# A helical minibinder against the UPF0102 protein CBB71_15530

The target was CBB71_15530, a UPF0102 family protein from Planctomycetota, and the sequence used may be just one domain of it. Its site combined strands, a helix and loops in a hydrophobic patch ringed by arginines.

Target sequence: MRFGSIDLSAPIGQRGEQAAAIYLRRKGLRIIAVNESDHAGEIDLIAIDRKTRSIIFIEVKTLRRQPPTSVVGGPSSTGSNQDHPADRVDGHKQRRITQAALRFLKRRGLLGHACRFDVVAVWWPDDSAGPAHVQHIENAFEATGDFQMWS

Starting binder, 77 residues: MRFPEAYLASLSPQELDNAFELYDVAARTRREQIEAARLHARVARRRARRTRSPREAREFRRLERRYRRRLREVRRR

A model of the two together, with the target as the first chain:
């Protein structure tokens, strides 16, 4: 995948978010917001999937190391217990993202609409012009505890 | 679903189009899709007439055409 539109003078985190957005667009998602924030937290990317008619809240994790073999090696990885960097958004972070997503939906009259929380891990071990790998983890975590309040 | 016209009227062309895509995806019925397209077309038309930027006016007119095309498509279903 080509990443030729990334601003290479930007901080690595912003470059990671740009790479994630490019990747997600090529998968057919429409990015409708970047760095949506309020007092409770922020959401790195918000996208829509017209095929499933869903709203996707996305946390981007940029990592200055090579992806583990289990991420890129396919089904026969050597059993490496390599850290899955982005797949563990901790409970405090999940809560903050969930609250920010709830406020986003409430302000727009979209409570009760189908949504999910994804993580995009951007593996960028060196100062190259693009990441070594982009890993999209769909449904990486569930909304914290208050799902019924959304409906 | 709610369609807050006052909020939409404050948006840039790109922000309005992002909001349209969001509300169009979120619409649960054909009637809601019609309402979303009609509202966004009305906002785009009003903004095209009021803005002092010729470039911005052109962008809003293009969006109005897009939303009216979507409205016709949804009505045929």
């Amino acid at each position: 995948m080509r990443f030729g539109s990334i601003d290479l003078s930007a901080p690595i985190g912003q470059r990671g978010e740009q790479a994630a957005a490019i990747y997600l667009r090529r998968k057919g998602l429409r990015i409708i917001a970047v760095n949506e924030s309020d007092h409770a937290g922020e959401i790195d990317l918000i996208a829509i999937d017209r095929k499933t008619r869903s709203i996707i809240f996305i946390e981007v994790k940029t990592l200055r190391r090579q992806p583990p073999t289990s991420v890129v090696g396919g089904p026969s990885s050597t059993g490496s217990n390599q850290d899955h960097p982005a797949d563990r958004v901790d409970g405090h972070k999940q809560r903050r993202i969930t609250q920010a997503a709830l406020r986003f939906l409430k302000r727009r009259g979209l409570l009760g609409h189908a949504c999910r929380f994804d993580v995009v891990a951007v593996w960028w071990p060196d100062d190259s012009a693009g990441p070594a790998h982009v890993q999209h983890i769909e449904n990486a975590f569930e909304a914290t505890g208050d799902f019924q309040m959304w409906s | 679903m709610r369609f807050p016209e006052a909020y939409l009227a404050s948006l840039s062309p790109q922000e309005l189009d992002n909001a349209f895509e969001l509300y169009d995806v979120a619409a649960r019925t054909r009637r809601e899709q019609i309402e979303a397209a009609r509202l966004h077309a009305r906002v785009a038309r009003r903004r095209a007439r009021r803005t002092r930027s010729p470039r911005e006016a052109r962008e809003f007119r293009r969006l109005e055409r897009r939303y009216r095309r979507r409205l016709r498509e949804v009505r045929r279903r």

On the target, I32, I48, I55, F104 and L110 formed the patch, bordered by R30, R50, R53, R108 and H113. The binder met it mainly with its second helix. All structures and binding outcomes here were computed, and none was measured.

## Y7->V, A26->L and Q33->H

Binder Y7 grazed target R108, A26 rested against target H113, and Q33 brushed target R53. Grafting these mutations onto the starting design greatly loosened its predicted grip. No reliable pose emerged. Leucine may have crowded a spot suited to alanine, though any of the three could have been responsible.

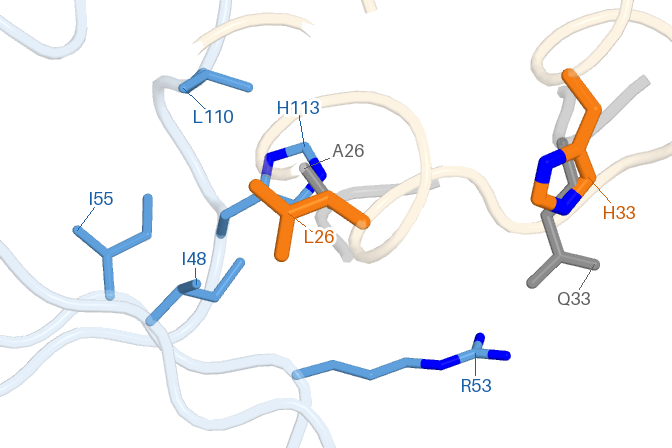
A26->L and Q33->H with target R53, L110 and H113, showing old side chains in gray, new ones in orange and target residues in blue. In every panel, a dashed line is a polar contact in that particular model; only those that persist from model to model count as bonds in the text.

## L22->R and A26->H

Binder L22 sat among target I32, I55, F104 and L110, and A26 met target H113. With arginine and histidine there, the binder was predicted to bind far less tightly. It could not be placed with confidence, plausibly because a charge is costly to bury among hydrophobic side chains.

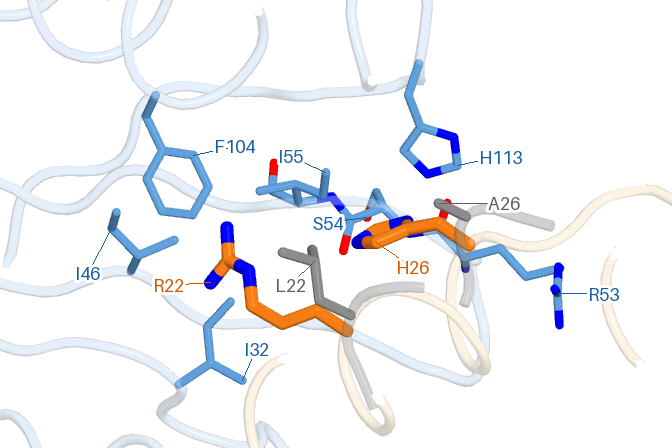
L22->R and A26->H laid onto the earlier design's pose, with target I32, I55, F104 and H113.

## Y23->W and V25->I

Binder Y23 lay against target R108 and L110 and hydrogen-bonded to the R108 backbone, while V25 nestled against target I48, R50 and R53. The pair weakened predicted binding. W23 made no lasting contact, and I25 kept I48 and R53 but lost R50. Tryptophan lacks tyrosine's hydroxyl, a likely part of the cost.

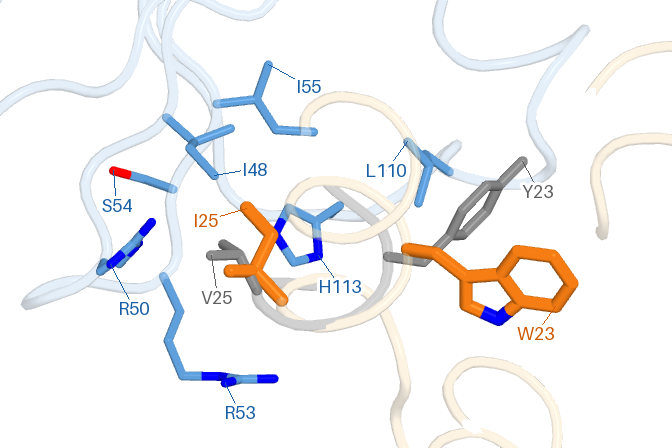
Y23->W and V25->I with target I48, R50, R53 and L110.

## Y7->E and L22->V

Binder Y7 skimmed target R108, and L22 filled the hydrophobic patch. Adding these mutations loosened the modelled grip sharply. E7 only grazed target R107. V22 touched target I32 and I48 but lost I55, F104 and L110, suggesting that valine was too short to span the patch.

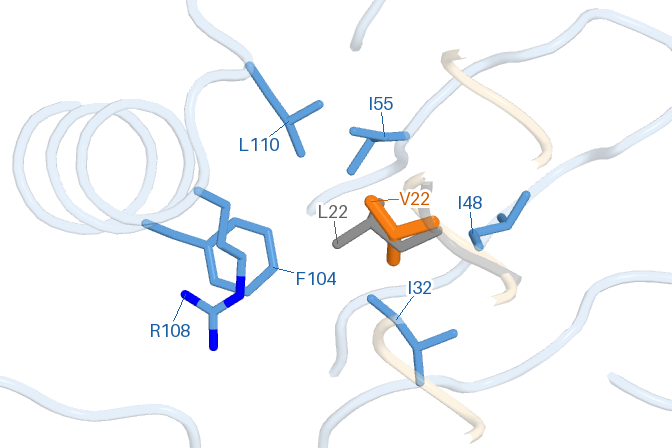
L22->V with target I32, I48, I55, F104 and L110.

## F3->I, Q14->E and R66->E

Binder F3 and Q14 had no stable target contacts, and R66 sat close to the like-charged target R30. With these mutations, the binder appeared to bind more tightly in the prediction, making this the best design so far.

E14 lay against target M1 and hydrogen-bonded to its backbone, while binder P4 and Y7 settled onto target R108. Neither I3 nor E66 held a contact. Relief of the repulsion with R30 probably helped, but no mutation was tested alone.

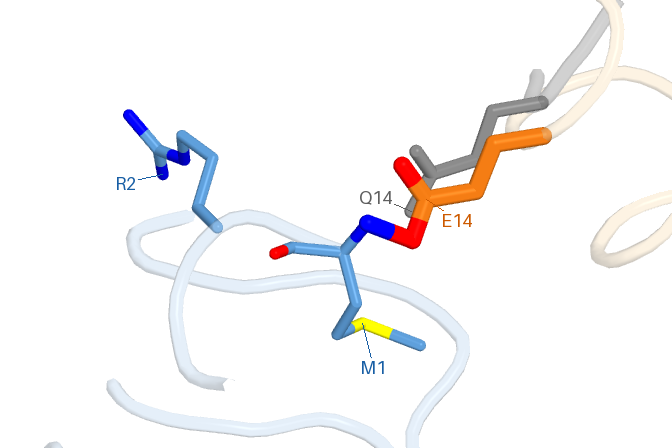
Q14->E with target M1 and R2.

## Y7->E and V25->D

Binder Y7 now leaned on target R108, and V25 on target I48, R50 and R53. The two acids greatly weakened predicted binding and left no dependable pose. Despite the arginines' positive charge, these positions probably needed nonpolar surface against the arginine stems and I48.

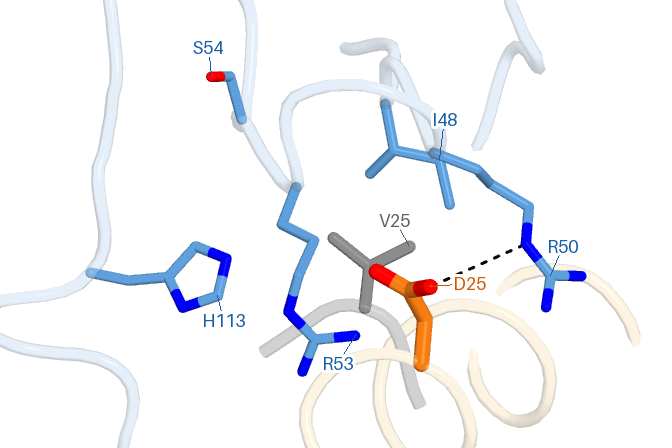
V25->D with target I48, R50 and R53.

## E14->S, D17->Y and A26->S

Binder E14 touched target M1, D17 formed a salt bridge with target R30, and A26 met target H113. Grafting these mutations onto the best design so far loosened its predicted grip. S26 retained H113, but S14 lost M1 and Y17 merely rested against R30. The missing polar interactions were the likelier cause.

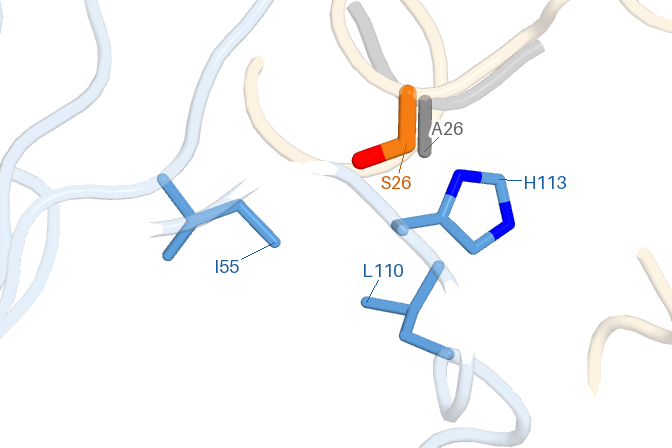
A26->S with target I55, L110 and H113.

## D17->Y and R28->Y

Binder D17 paired with target R30, while loop residue R28 brushed target H113 and A114. With both tyrosines, the binder was expected to bind much less tightly. Y17 lay against R30, and Y28 against target R53 and H113. The added aromatic contact apparently could not replace the salt bridge.

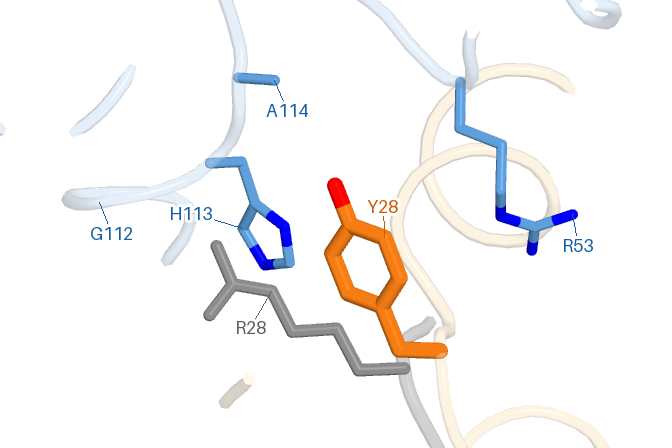
R28->Y with target R53, H113 and A114.

## D17->Y and V25->N

Binder D17 bridged to target R30, and V25 fitted against target I48, R50 and R53. These mutations weakened computed binding severely, and the pose became uncertain. Besides the loss of the acid, a polar amide was probably a poor partner for I48.

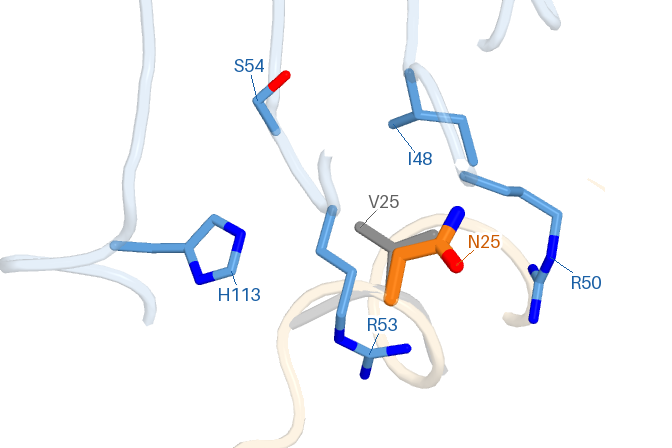
V25->N laid onto the earlier design's pose, with target I48, R50 and R53.

## R2->G, N18->A and R28->E

Binder R2 grazed target R108 and G109, and R28 grazed target H113 and A114. Binder N18 hydrogen-bonded to target R30 and touched target I32. Introducing the mutations greatly loosened the predicted grip. G2 kept its faint contacts, and E28 held none. A18 retained I32 but could not hydrogen-bond to R30, a plausible contributor.

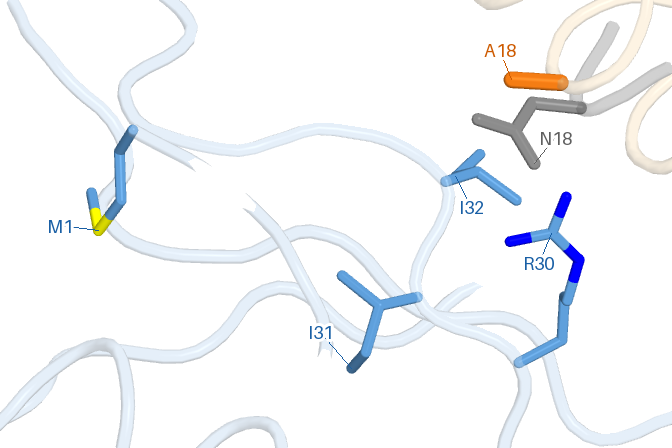
N18->A with target R30, I31 and I32.

## N18->R, A27->M and R28->Y

Binder N18 engaged target R30 and I32, the A27 backbone hydrogen-bonded to target R53, and R28 skimmed target H113 and A114. With these mutations, the modelled binder bound far less tightly. M27 kept the backbone bond and Y28 leaned on R53. R18 only brushed target I31 and I32, and binder D17 lost its salt bridge, perhaps because the new arginine repelled R30.

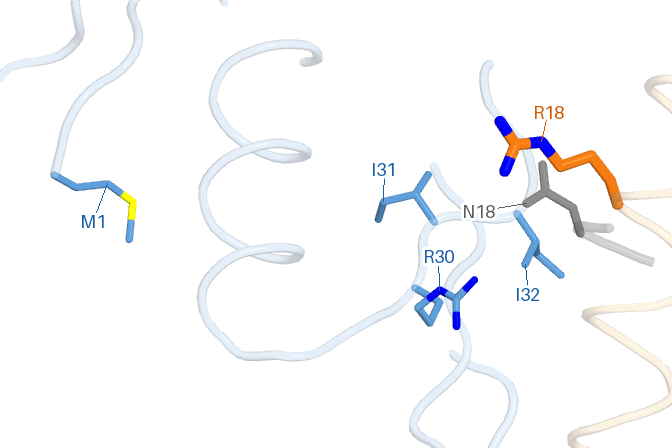
N18->R with target R30, I31 and I32.

## R2->H and N18->A

Binder R2 lightly touched target R108 and G109, and N18 contacted target R30 and I32. The pair weakened predicted binding. H2 behaved much like the arginine, while A18 again lost the hydrogen bond to R30 and binder E21 lost its salt bridge with target R50. This too suggested a need for a hydrogen-bond acceptor at position 18.

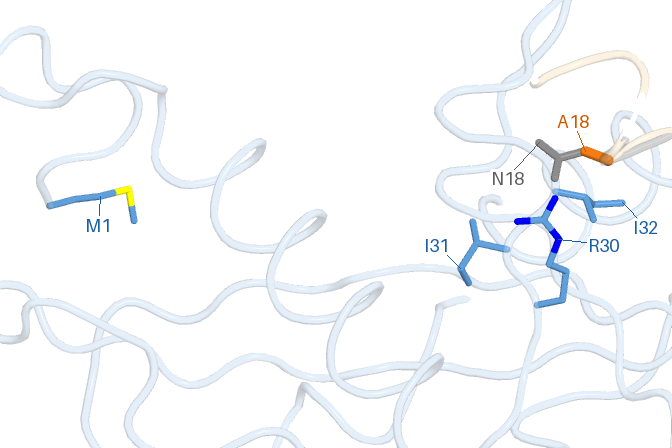
N18->A with target R30 and I32.

## D17->P, V25->D and A27->E

Binder D17 paired with target R30, V25 lay against target I48, R50 and R53, and the A27 backbone bonded to R53. Grafting on these mutations drastically loosened the predicted grip, leaving no trustworthy pose. Proline may have distorted the helix while aspartate put a charge against I48.

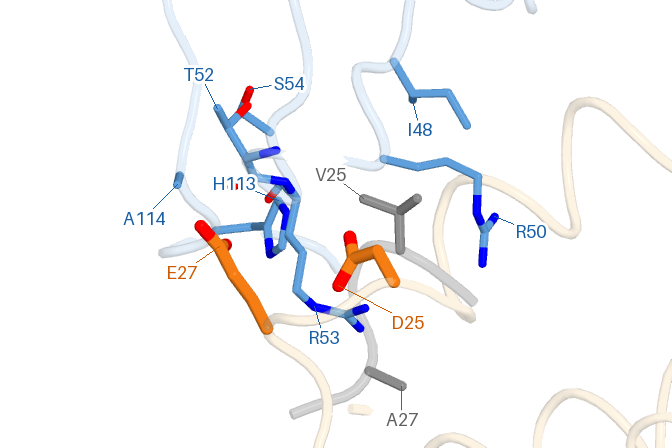
V25->D and A27->E laid onto the earlier design's pose, with target I48, R50 and R53.

## E14->A, N18->Y and Q33->M

Binder E14 held target M1, N18 engaged target R30 and I32, and Q33 had no persistent contact. With these mutations, the binder was predicted to bind much less tightly. A14 lost M1, and M33 just reached target R53. Y18 lay against R30 and I32 without a hydrogen bond, and binder D17 lost its salt bridge. The bulky ring may have disturbed the arrangement around R30.

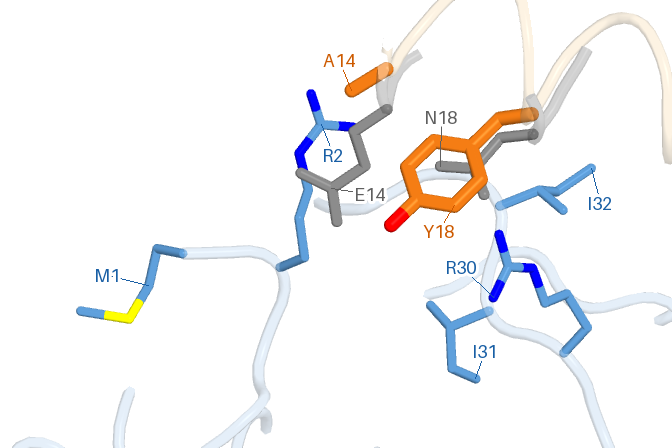
N18->Y and E14->A with target M1, R30 and I32.

## Y7->W and V25->I

Binder Y7 rested on target R108, and V25 on target I48, R50 and R53. These mutations strengthened predicted binding and were carried forward as the best design so far.

W7 stayed on R108, where a broader ring could suit the arginine. I25 kept valine's contacts and added target S54 and H113, although binder M1, D24 and A26 gave up contacts with target L110, R53 and H113, respectively. Isoleucine may have filled the space better, but it had fared worse alongside Y23->W, so the credit could not be divided.

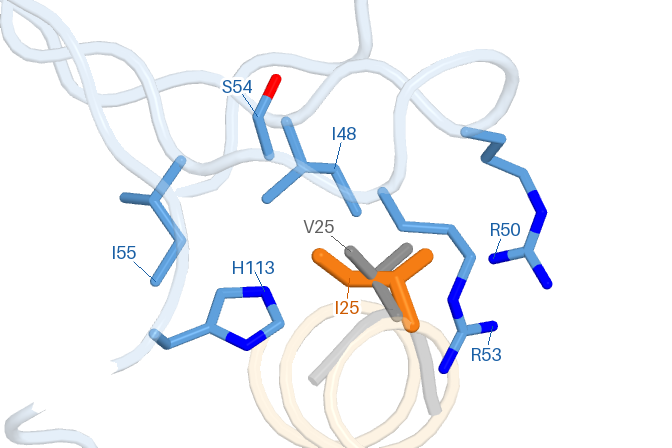
V25->I with target I48, R50, R53, S54 and H113.

## R2->T, N18->D and R28->D

Binder R2 grazed target R108 and G109, N18 hydrogen-bonded to target R30 and the I32 backbone, and R28 brushed target R53, G112 and H113. Grafting these mutations onto the best design so far left its predicted grip about the same, and they were not kept. T2 stayed peripheral. D18 formed salt bridges with target R2 and R30, and D28 with R53. Exposed salt bridges may barely have repaid the cost of shedding water, and D18 lost the I32 backbone bond.

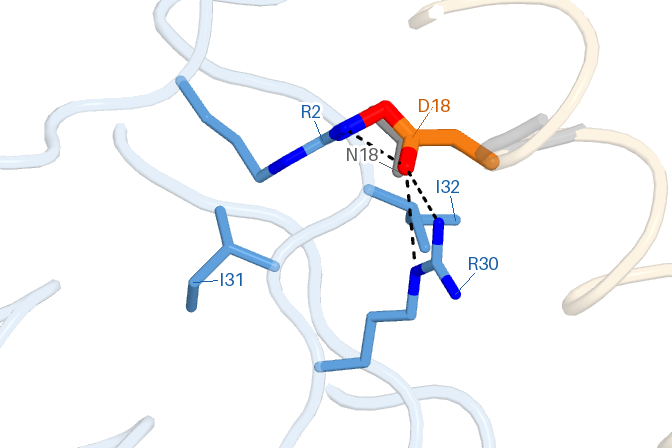
N18->D with target R2, R30 and I32.

## W7->Q, Y23->W and I25->E

Binder W7 leaned on target R108, Y23 on target R108 and L110, and I25 on target I48 and its neighbours. With these mutations, the binder was expected to bind far less tightly. No convincing pose remained, probably because several packing sites were disrupted at once.

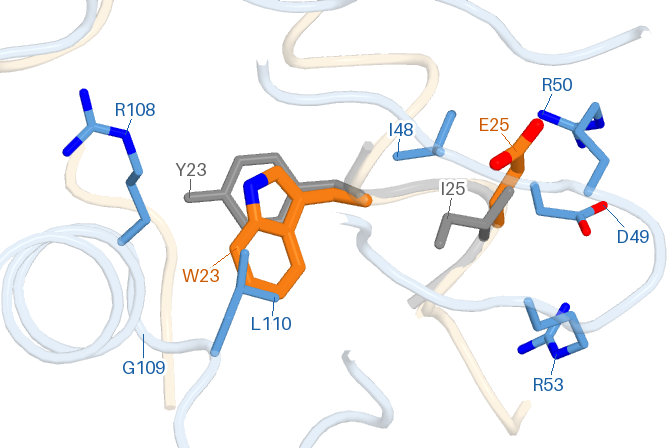
I25->E and Y23->W laid onto the earlier design's pose, with target I48, R50, R53, R108 and L110.

## N18->D and Q33->K

Binder N18 bonded to target R30 and the I32 backbone, while Q33 had no regular partner. The pair left predicted binding essentially unchanged and was set aside. K33 found no partner either. D18 again bridged to target R2 and R30 and touched I32, suggesting a roughly even trade for asparagine.

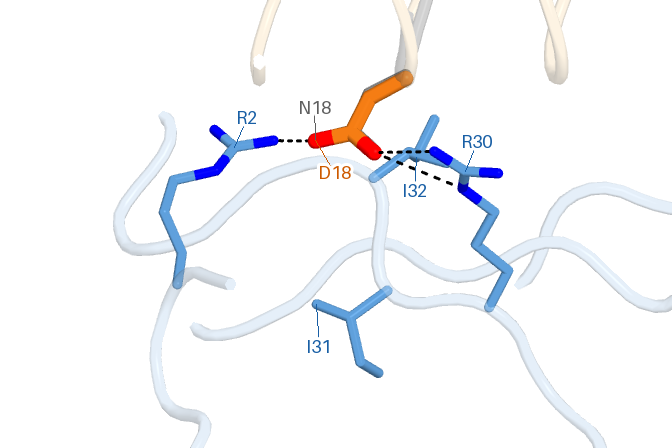
N18->D with target R2, R30, I31 and I32.

## E15->Q and L22->M

Binder E15 made no sustained contact, and L22 sat among target I32, I55, F104 and L110. Grafting these mutations onto the best design so far improved its predicted grip, and both were kept.

Q15 stayed clear of the target. M22 retained leucine's partners and added target I48, while binder M1, D24 and A26 regained their lost contacts. Methionine's longer, flexible chain probably fitted the patch better, though it was not tested alone.

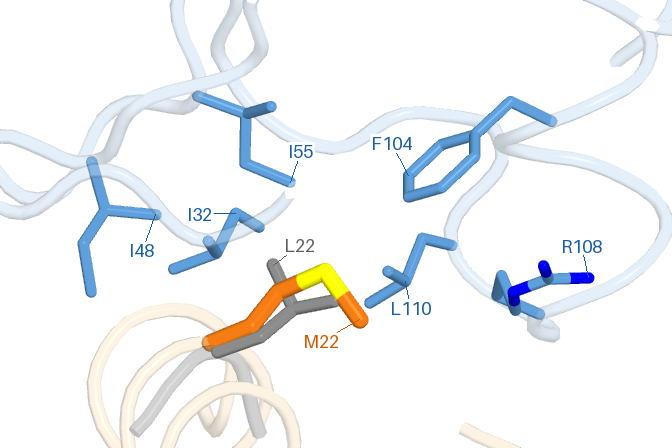
L22->M with target I32, I48, I55, F104 and L110.

## What the target wanted from a binder

The best design overall carried F3->I, Y7->W, Q14->E, E15->Q, L22->M, V25->I and R66->E. It was predicted to bind far better than the start, with a confidently modelled interface.

Final binder: MRIPEAWLASLSPEQLDNAFEMYDIAARTRREQIEAARLHARVARRRARRTRSPREAREFRRLEREYRRRLREVRRR

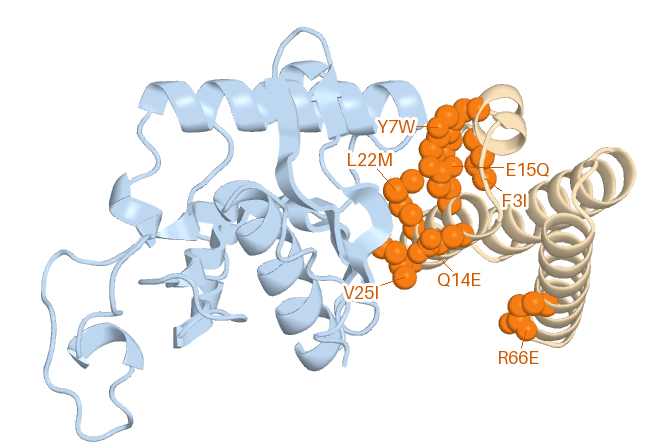
The final complex, with the target in pale blue, the binder in pale orange and side chains that differ from the start as orange spheres.

Mutations always came in groups, so preferences at single positions were inferences. The predictions favored a hydrophobic core: methionine or leucine at binder position 22 to span the target's patch, and isoleucine or valine at 25 against target I48, R50 and R53. Around it, they favored an aromatic at binder position 7 on target R108, tyrosine at 23 against target R108 and L110, and a small alanine at 26 beside target H113.

At the rim, they favored aspartate at binder position 17 and asparagine or aspartate at 18, both facing target R30. Binder E21 and D24, never mutated, supplied salt bridges to target R50, with E21 also reaching R30. The backbone of binder residues 24, 25 and 27 hydrogen-bonded to target R53.

The predictions disfavored a charged or shortened side chain at binder position 22, polar ones at 25, nonaromatic ones at 7, tryptophan at 23, and bulk at 17, 18 or 26. Positive charge near target R30 also looked unfavorable, while extra rim salt bridges brought no clear predicted gain.